# Nanobody design against a RimJ/RimL family N-acetyltransferase

The target was a RimJ/RimL family protein N-acetyltransferase from Motilibacter peucedani.

Target sequence: MGPVPAIPPTTLRTDRLLLRAFTSDDEDAVLAACEDAEIQRWTTVPSPYRRAHARAFVRELVPSWWAEGSAAVFAVERRGELAACVGLHRRRPDPAVAEIGFWCAPGHRGRGVVTEAVAEVAAWGFDQLGLARLEWYAEVGNLASRRVADKLGFAPEGVARGLIAHRGVRVDVWCAALLAGELVRPGPPSD

Starting nanobody, numbered sequentially along the chain: DVQLVESGGGLVQPGGSLRLSCAYSGSSSSLFSMDWYRQAPGKERELVAGINSFAAFPADSTNYADSVKGRFTISRDSAKNTVYLQMNSLKPEDTAVYYCNAKDWRGGKIYQYWGQGTQVTVSS

Modelled complex:
């Protein structure tokens, strides 16, 4: 198997967000976020979440994904705090297809942070990584994630019934995708 | 087409260990989940352990049936296209045919694949 194209180290910015590489300094914030009940409920992070998981995430997993070109995972910083995580994970065998994944830290929810960050990462993926297709998946019932996908123009492609087991229960998964040129950007904030 | 080949079954004494392997092939496949099921004589096939690929956080998320938590560990070696089930502290109740299962999402449909199974027997 040949390597996928490299992903150059990248920092992205919006007016209020810095999207940067994770560092070992993020370990405490990642641990605190991933212990959250909503993140545990709706994402596939380890449960129970332990410090060793956060350490491996920031020191080993994310850096190796960037280096391999298999995923670009951003720490989303707002006013000096880790507010969210947004990642693009390439699909095999076609690296022009990627899956978007994200979570929002509890203290930063309800402020449009994830939608703004995902829009920026998606645009970058289409423009700089040459993505043709960006996929979104969520367990049926994850309404917060669905609102993000809807706001950004992801087009529904169906429900994959019983697709995966999550925490011992077989679950249905919403499926949607975004093609190059279809991204809907949120309007600027009102005065 | 995805093909699945299980191996590693056998006869073991109570308290012993076995490692099952599921090698998968099918160069066009992008698999969303790989699971181990088991079926004892006269019983329904039951989920034992699963490993999923989601982008939200670590590519490998795992889940287990209550009856095997703490004793069994599922893992993946993507370089070898293989999923493992490490089974420790085996009990006579773990005796069953163990099946590897994979699911793929293509063209709006779920495609499901099963191996032929490997026998695990826990007996003194």
């Amino acid at each position: 198997m040949g390597p996928v194209p490299a992903i150059p180290p990248t920092t992205l910015r919006t007016d209020r967000l810095l999207l940067r590489a994770f560092t070992s300094d993020d370990e405490d914030a990642v641990l605190a976020a991933c212990e959250d009940a909503e993140i545990q409920r709706w994402t596939t992070v380890p449960s129970p979440y332990r410090r060793a998981h956060a350490r491996a995430f920031v020191r080993e997993l994310v850096p190796s994904w960037w280096a391999e070109g298999s995923a670009a995972v951003f720490a989303v910083e707002r006013r000096g705090e880790l507010a969210a995580c947004v990642g693009l994970h390439r699909r095999r065998p076609d690296p022009a297809v990627a899956e978007i994944g994200f979570w929002c830290a509890p203290g930063h929810r309800g402020r449009g942070v994830v939608t703004e960050a995902v829009a920026e990462v998606a645009a970058w993926g289409f423009d700089q990584l040459g993505l043709a297709r960006l996929e979104w998946y969520a367990e049926v019932g994850n309404l917060a994630s669905r609102r993000v996908a809807d706001k950004l123009g992801f087009a529904p492609e169906g429900v994959a019934r019983g697709l995966i087991a999550h925490r011992g229960v077989r679950v249905d998964v919403w499926c949607a995708a975004l093609l190059a040129g279809e991204l809907v950007r949120p309007g600027p904030p009102s005065d | 087409d995805v093909q699945l080949v299980e191996s590693g079954g056998g006869l073991v004494q109570p308290g012993g260990s076995l490692r099952l392997s599921c090698a998968y092939s099918g160069s066009s496949s992008s698999l969303f989940s790989m699971d181990w099921y088991r079926q004892a004589p006269g019983k329904e096939r039951e989920l034992v352990a699963g490993i999923n690929s989601f982008a939200a956080f670590p590519a490998d998320s795992t889940n287990y049936a209550d009856s095997v938590k703490g004793r069994f560990t599922i893992s993946r070696d993507s370089a070898k296209n293989t999923v493992y089930l490490q089974m420790n502290s085996l009990k006579p109740e773990d005796t069953a045919v163990y099946y590897c299962n994979a699911k793929d999402w293509r063209g709006g449909k779920i495609y499901q694949y099963w191996g032929q199974g490997t026998q695990v027997t826990v007996s003194s």

All structures and binding outcomes here were computed, not measured.

## Step 1: Ser30→Tyr/Ser33→Asp/Asn52→Leu

The predicted effect of Ser30→Tyr/Ser33→Asp/Asn52→Leu on binding was unfavorable, so the starting design remained the incumbent. In CDR1, Ser30 had hydrogen-bonded to target Arg91 and the Arg92 backbone, while Ser33 only grazed the target. In CDR2, Asn52 had rested on target Ile164 and bonded to the Ala165 backbone. The variant could not be placed reliably, and no single edit could be blamed.

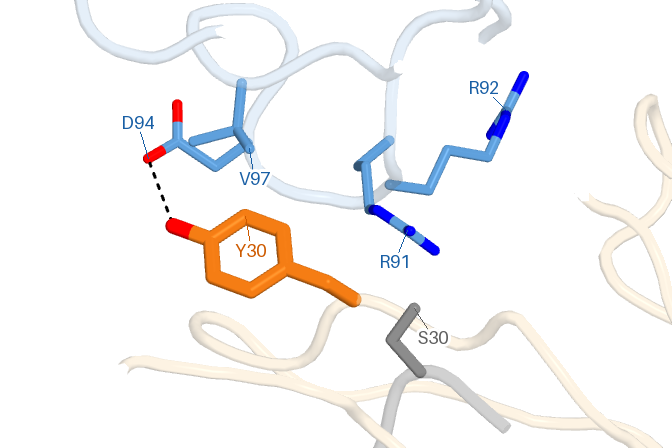
Ser30→Tyr near target Arg91 and Arg92, with the old side chain gray, the new one orange and target residues blue. Throughout, dashed lines are the polar contacts of just the one model drawn; the description keeps to bonds found in a majority of the models.

## Step 2: Asn52→Phe/Phe54→Arg/Lys103→Trp

With Asn52→Phe/Phe54→Arg/Lys103→Trp, predicted affinity decreased relative to the incumbent. Phe54 in CDR2 had lain against target Thr44 and Ile164, and Lys103 in CDR3 against Leu163, close to the like-charged Arg170. The edits removed that charge pairing but also changed size and polarity at two CDR2 contacts. No dependable pose emerged, and the set was dropped.

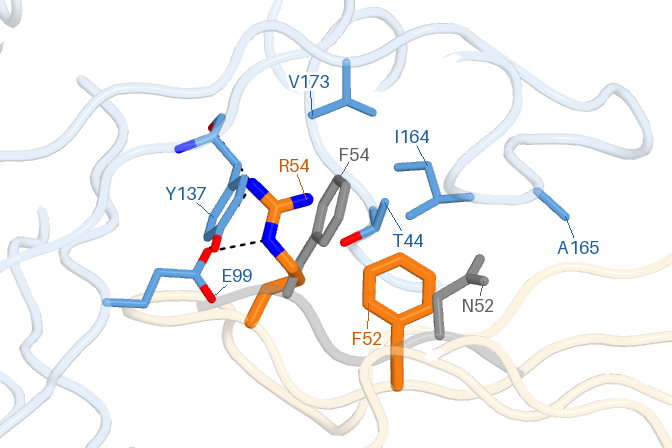
Phe54→Arg and Asn52→Phe with target Thr44, Tyr137, Ile164 and Ala165.

## Step 3: Ser33→Gly

All told, the Ser33→Gly variant was predicted to bind no differently and was not kept. Serine had brushed target Leu163, Ile164 and Arg170, whereas glycine made no lasting contact, and binder Ser30 gained packing on Arg91. The small side chain apparently contributed little.

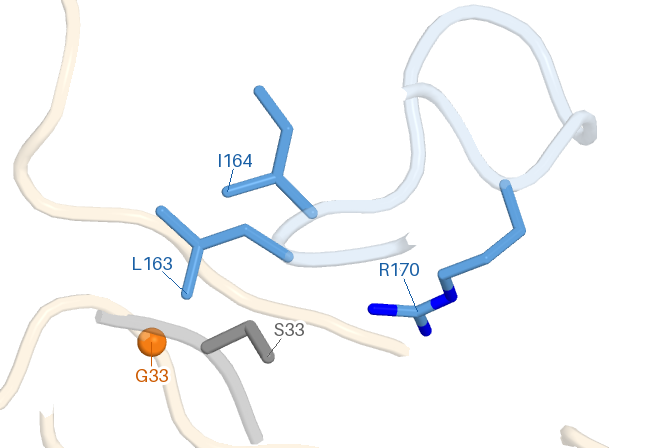
Ser33→Gly with target Leu163, Ile164 and Arg170.

## Step 4: Asn52→Leu

For Asn52→Leu alone, the model expected binding to fall, and the incumbent stayed. Leucine is similar to asparagine in size but lacks the polar amide that had bonded to target Ala165. The pose was too uncertain to read, but this edit was enough to do harm without its companions from step 1.

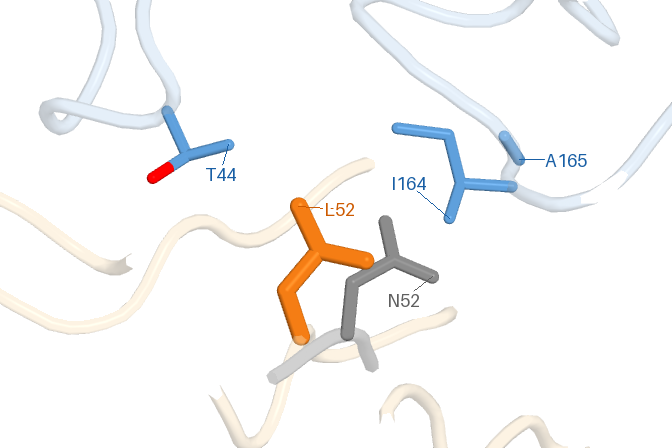
Asn52→Leu with target Thr44, Ile164 and Ala165.

## Step 5: Phe32→Leu/Phe54→Ala/Phe57→Leu

The modelled interface for Phe32→Leu/Phe54→Ala/Phe57→Leu was likely worse than the incumbent's, and the set was discarded. Binder Phe32 in CDR1 had contacted target Arg91, Tyr137 and Leu163. In CDR2, Phe54 had met Thr44 and Ile164, and Phe57 had met Val45 and Trp103. Shrinking all three may have removed too much nonpolar surface, though there was no trustworthy pose to confirm it.

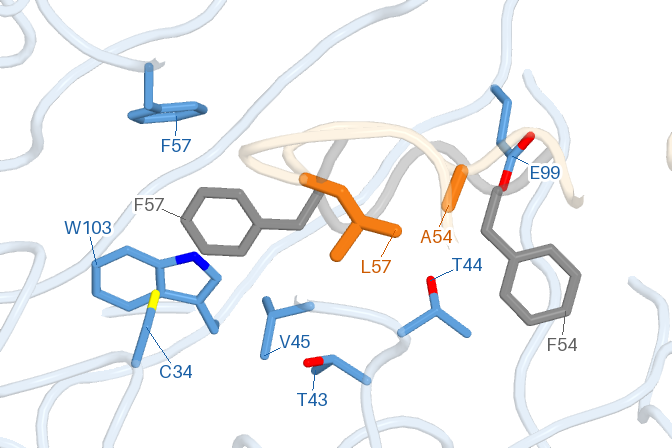
Binder Phe57→Leu and Phe54→Ala with target Thr44, Val45 and Trp103.

## Step 6: Asn52→Ile

Asn52→Ile had an unfavorable predicted effect on binding and was rejected. Isoleucine, like leucine, has no polar group to offer the target backbone at Ala165, and the binder again found no reliable placement. Two differently branched hydrocarbons faring badly suggested that polarity mattered here.

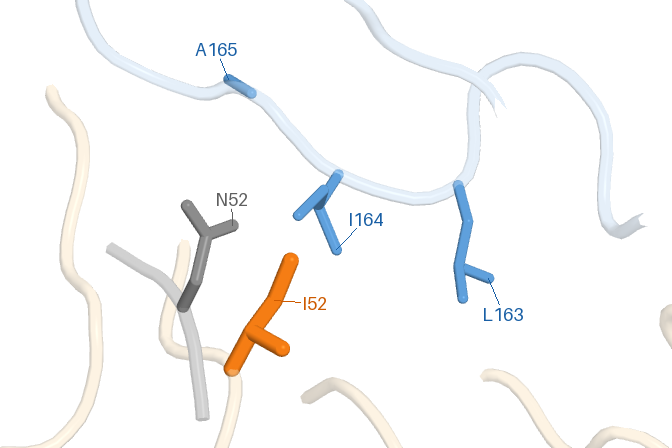
Asn52→Ile with target Leu163, Ile164 and Ala165.

## Step 7: Ser30→Asp

With Ser30→Asp, predicted affinity increased, and the variant became the incumbent. Serine had offered hydrogen bonds to target Arg91 and the Arg92 backbone. Aspartate concentrated on Arg92, packing against it, bonding to its backbone and forming a salt bridge. A negative charge probably suited this loop because it presents two adjacent arginines.

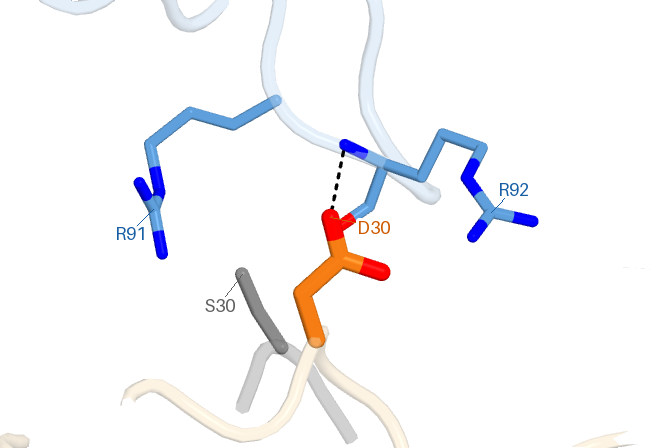
Ser30→Asp with target Arg91 and Arg92.

## Step 8: Ser53→Tyr

Overall, the Ser53→Tyr variant was expected to bind much as the incumbent did and was set aside. This CDR2 serine had made glancing contact with target Arg91 and Glu99, and tyrosine only skimmed Arg91. The ring seemed to be accommodated without finding a surface to cover.

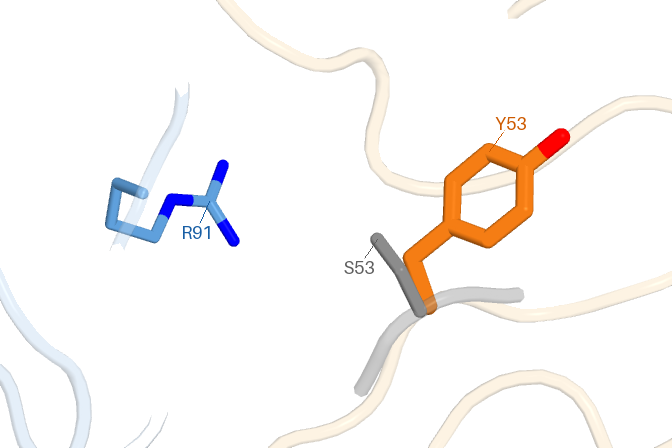
Ser53→Tyr with target Arg91.

## Step 9: Phe32→Tyr

For Phe32→Tyr, the model expected binding to hold, so phenylalanine stayed. Tyrosine preserved the packing on target Arg91, Tyr137 and Leu163 and added hydrogen bonds to Glu135 and Tyr137. Binder Asp30, however, lost a bond to the Arg92 backbone. That loss, or the cost of taking a hydroxyl out of water, may have offset the gain.

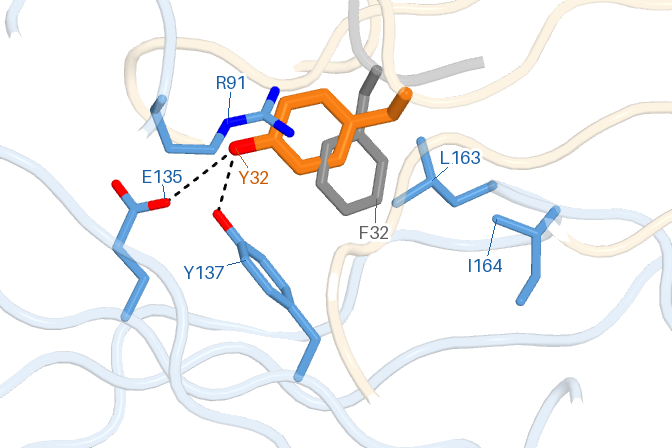
Phe32→Tyr with target Arg91, Glu135, Tyr137 and Leu163.

## Step 10: Pro58→Phe

The modelled interface for Pro58→Phe was likely better than the incumbent's, and the edit was carried forward. This CDR2 proline had sat against target Pro46. Phenylalanine instead reached a nonpolar patch formed by the target's helical Phe57 and strand residues Cys85 and Trp103, while binder Ala55 lost its packing on Glu99. The benefit could have come from the new contacts or from freeing the loop of proline's backbone constraint.

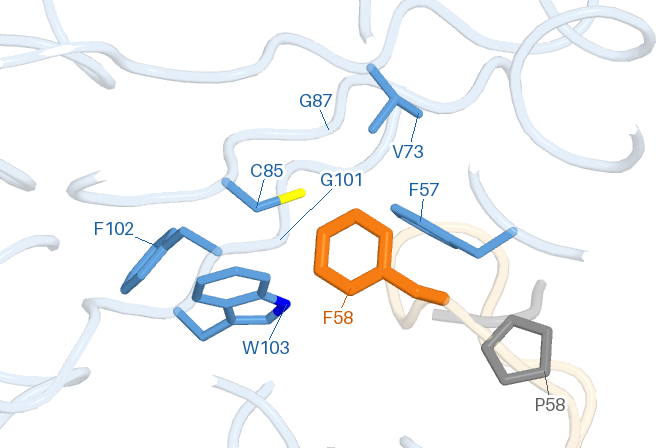
Pro58→Phe with target Phe57, Cys85 and Trp103.

## Step 11: Asn52→Leu

On the updated incumbent, the predicted effect of Asn52→Leu was unfavorable, and asparagine was retained. This time the pose was readable: leucine still lay against target Ile164 but lost the bond to the Ala165 backbone. A new hydrogen bond from binder Tyr37 to Arg170 did not compensate. The likely cost was placing a nonpolar group beside polar backbone atoms.

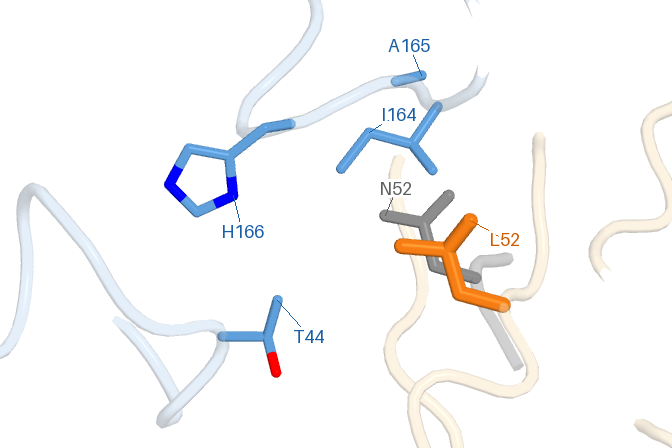
Asn52→Leu with target Ile164, Ala165 and His166.

## Step 12: Phe58→Val

With Phe58→Val, predicted affinity roughly matched the incumbent's, and Phe58 stayed. Valine gave up the packing on target Phe57, Cys85 and Trp103 and only brushed Leu61 and Trp65. The contacts did not explain why this cost so little. It suggested that step 10 may have owed more to removing proline than to adding a ring.

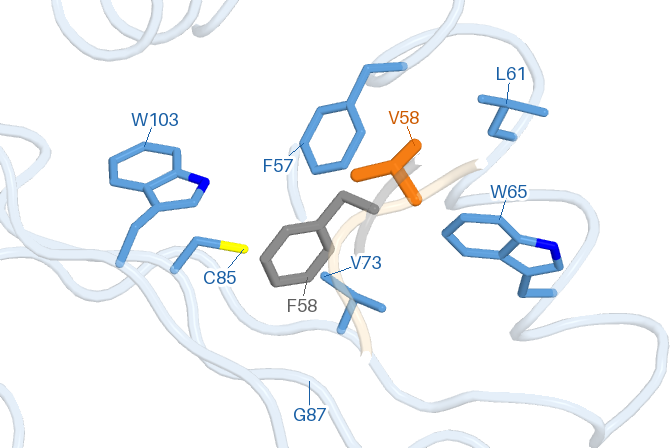
Phe58→Val with target Phe57, Leu61, Trp65, Cys85 and Trp103.

## Step 13: Asn52→Gln

On balance, the Asn52→Gln variant was predicted to bind no differently and was not adopted. Like leucine, glutamine kept the contact with target Ile164 and lost the Ala165 bond. Binder Ala55, Phe57 and Ile110 gained packing on Glu99, Ile164 and Leu163, respectively, while Phe54 left Val173. Those shifts may have compensated, but the contrast with leucine suggested that a polar amide mattered more than that particular bond.

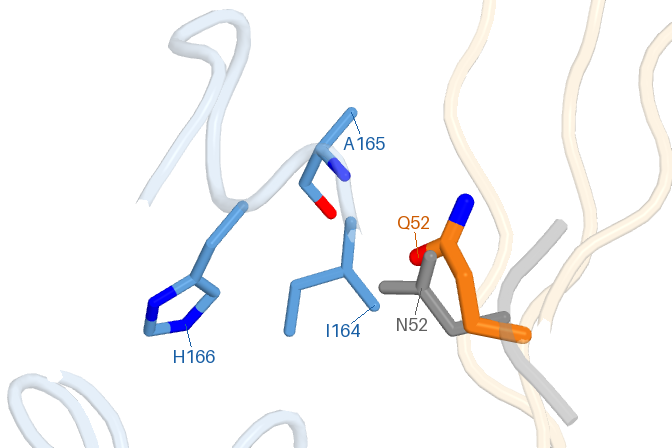
Asn52→Gln with target Ile164, Ala165 and His166.

## Step 14: Ala55→Gly

For Ala55→Gly, binding was expected to hold, and alanine remained. The backbone hydrogen bond at this CDR2 position moved from target Glu99 to Thr44. Binder Tyr37 gained a bond to Arg170, and Asp30 lost a backbone bond to Arg91. These exchanges apparently evened out, leaving the methyl group dispensable.

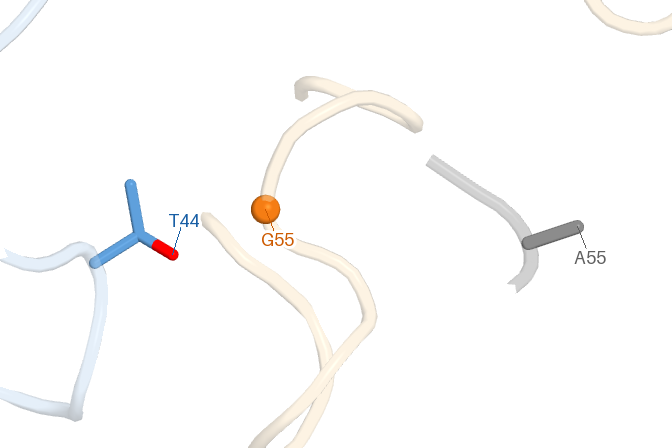
Ala55→Gly with target Thr44, showing the old binder overlaid on the new pose.

## Step 15: Phe54→Leu

The modelled interface for Phe54→Leu was likely better than the incumbent's, and this variant took its place. By then Phe54 lay against target Tyr137, Ile164 and Val173. Leucine kept the same partners, and Ile110 in the binder's CDR3 gained packing on Leu163. A smaller, still hydrophobic side chain may have fitted more easily, though the contacts alone did not establish why.

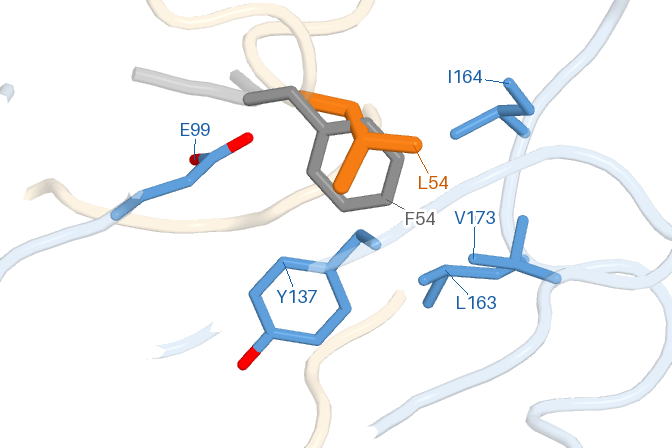
Phe54→Leu with target Tyr137, Ile164 and Val173.

## Step 16: Phe32→Lys/Ser53→Leu/Phe57→Pro

The predicted effect of Phe32→Lys/Ser53→Leu/Phe57→Pro was favorable, and all three edits were carried forward. Lys32 kept the packing on target Tyr137 and Leu163, presumably through its hydrocarbon stem, but brought a positive charge near Arg91. Where Ser53 had grazed Glu99, Leu53 made a backbone bond to Arg91. Binder Phe57 had by then covered target Cys85, Val86, Gly101, Phe102 and Trp103. Proline retained Cys85, Gly101 and Phe102 and added a backbone bond to His89.

Binder Asp30 also switched its salt bridge from Arg92 to Arg91 and neared the like-charged Glu135, while Leu31 gained a backbone bond to Arg91. The loops may have settled into better backbone pairing, but no edit could be credited individually.

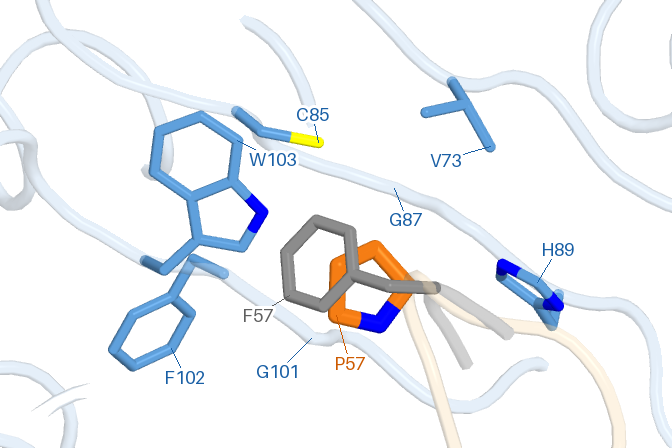
Binder Phe57→Pro with target Cys85, His89, Gly101, Phe102 and Trp103.

## Step 17: Leu31→Asn

With Leu31→Asn, predicted affinity decreased sharply, and the edit was rejected. Leu31 in CDR1 had bonded to target Arg91 through its backbone, whereas asparagine held no stable contact. Binder Leu54 also lost its packing on Glu99 and Tyr137. A new salt bridge from Lys32 to Glu99 and bonds from Asp30 and Asn52 to the target backbone did not compensate. Since leucine's own contact was through its backbone, its side chain may have served to hold the loops in shape.

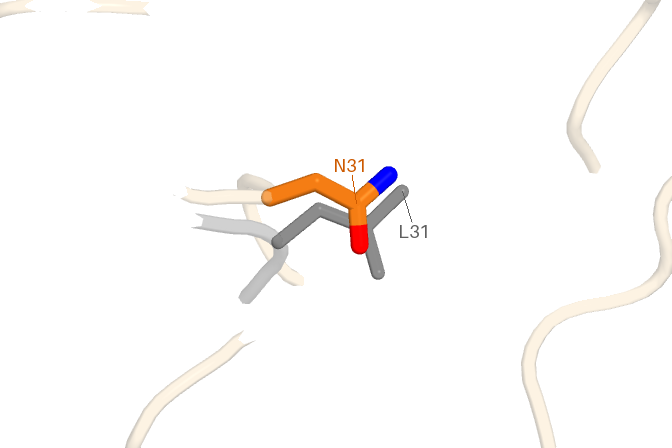
Leu31→Asn, with no target residue near enough to be drawn.

## Final design

The best design came from step 16 and carried Ser30→Asp/Phe32→Lys/Ser53→Leu/Phe54→Leu/Phe57→Pro/Pro58→Phe. It was predicted to bind far better than the starting nanobody, with a confidently modelled interface.

Final sequence: DVQLVESGGGLVQPGGSLRLSCAYSGSSSDLKSMDWYRQAPGKERELVAGINLLAAPFADSTNYADSVKGRFTISRDSAKNTVYLQMNSLKPEDTAVYYCNAKDWRGGKIYQYWGQGTQVTVSS

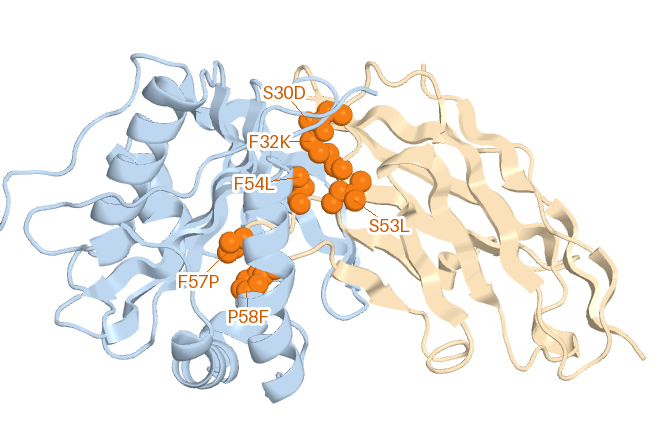
The whole final complex, with the target pale blue, the binder pale orange and side chains that differ from the start as orange spheres.

## What the target wants from a binder

The predictions favored an acidic residue at binder position 30, facing target Arg91 and Arg92, with leucine retained at 31. In CDR2 they favored a polar amide at 52 and a medium-sized hydrophobic residue at 54, which ended against target Glu99 and Tyr137. Position 58 did better as phenylalanine than as proline, although valine served about equally. Lys32, Leu53 and Pro57 were supported only as a set, which came with backbone bonds to target Arg91 and His89.

Other modelled contacts were never tested by editing. Binder Asp35 formed a salt bridge with target Arg170, and framework Asn63 bonded to the backbone of Ala165, Arg167 and Gly168. In CDR3, Trp105 and Ile110 laid nonpolar side chains along the target strand around Ala160.

The predictions argued against leucine or isoleucine at binder position 52 and, most strongly, asparagine at 31. Shrinking the phenylalanines at 32, 54 and 57 together to leucine, alanine and leucine was also disfavored. Glycine at 33 or 55 and tyrosine at 32 or 53 brought no predicted gain, even where new hydrogen bonds appeared.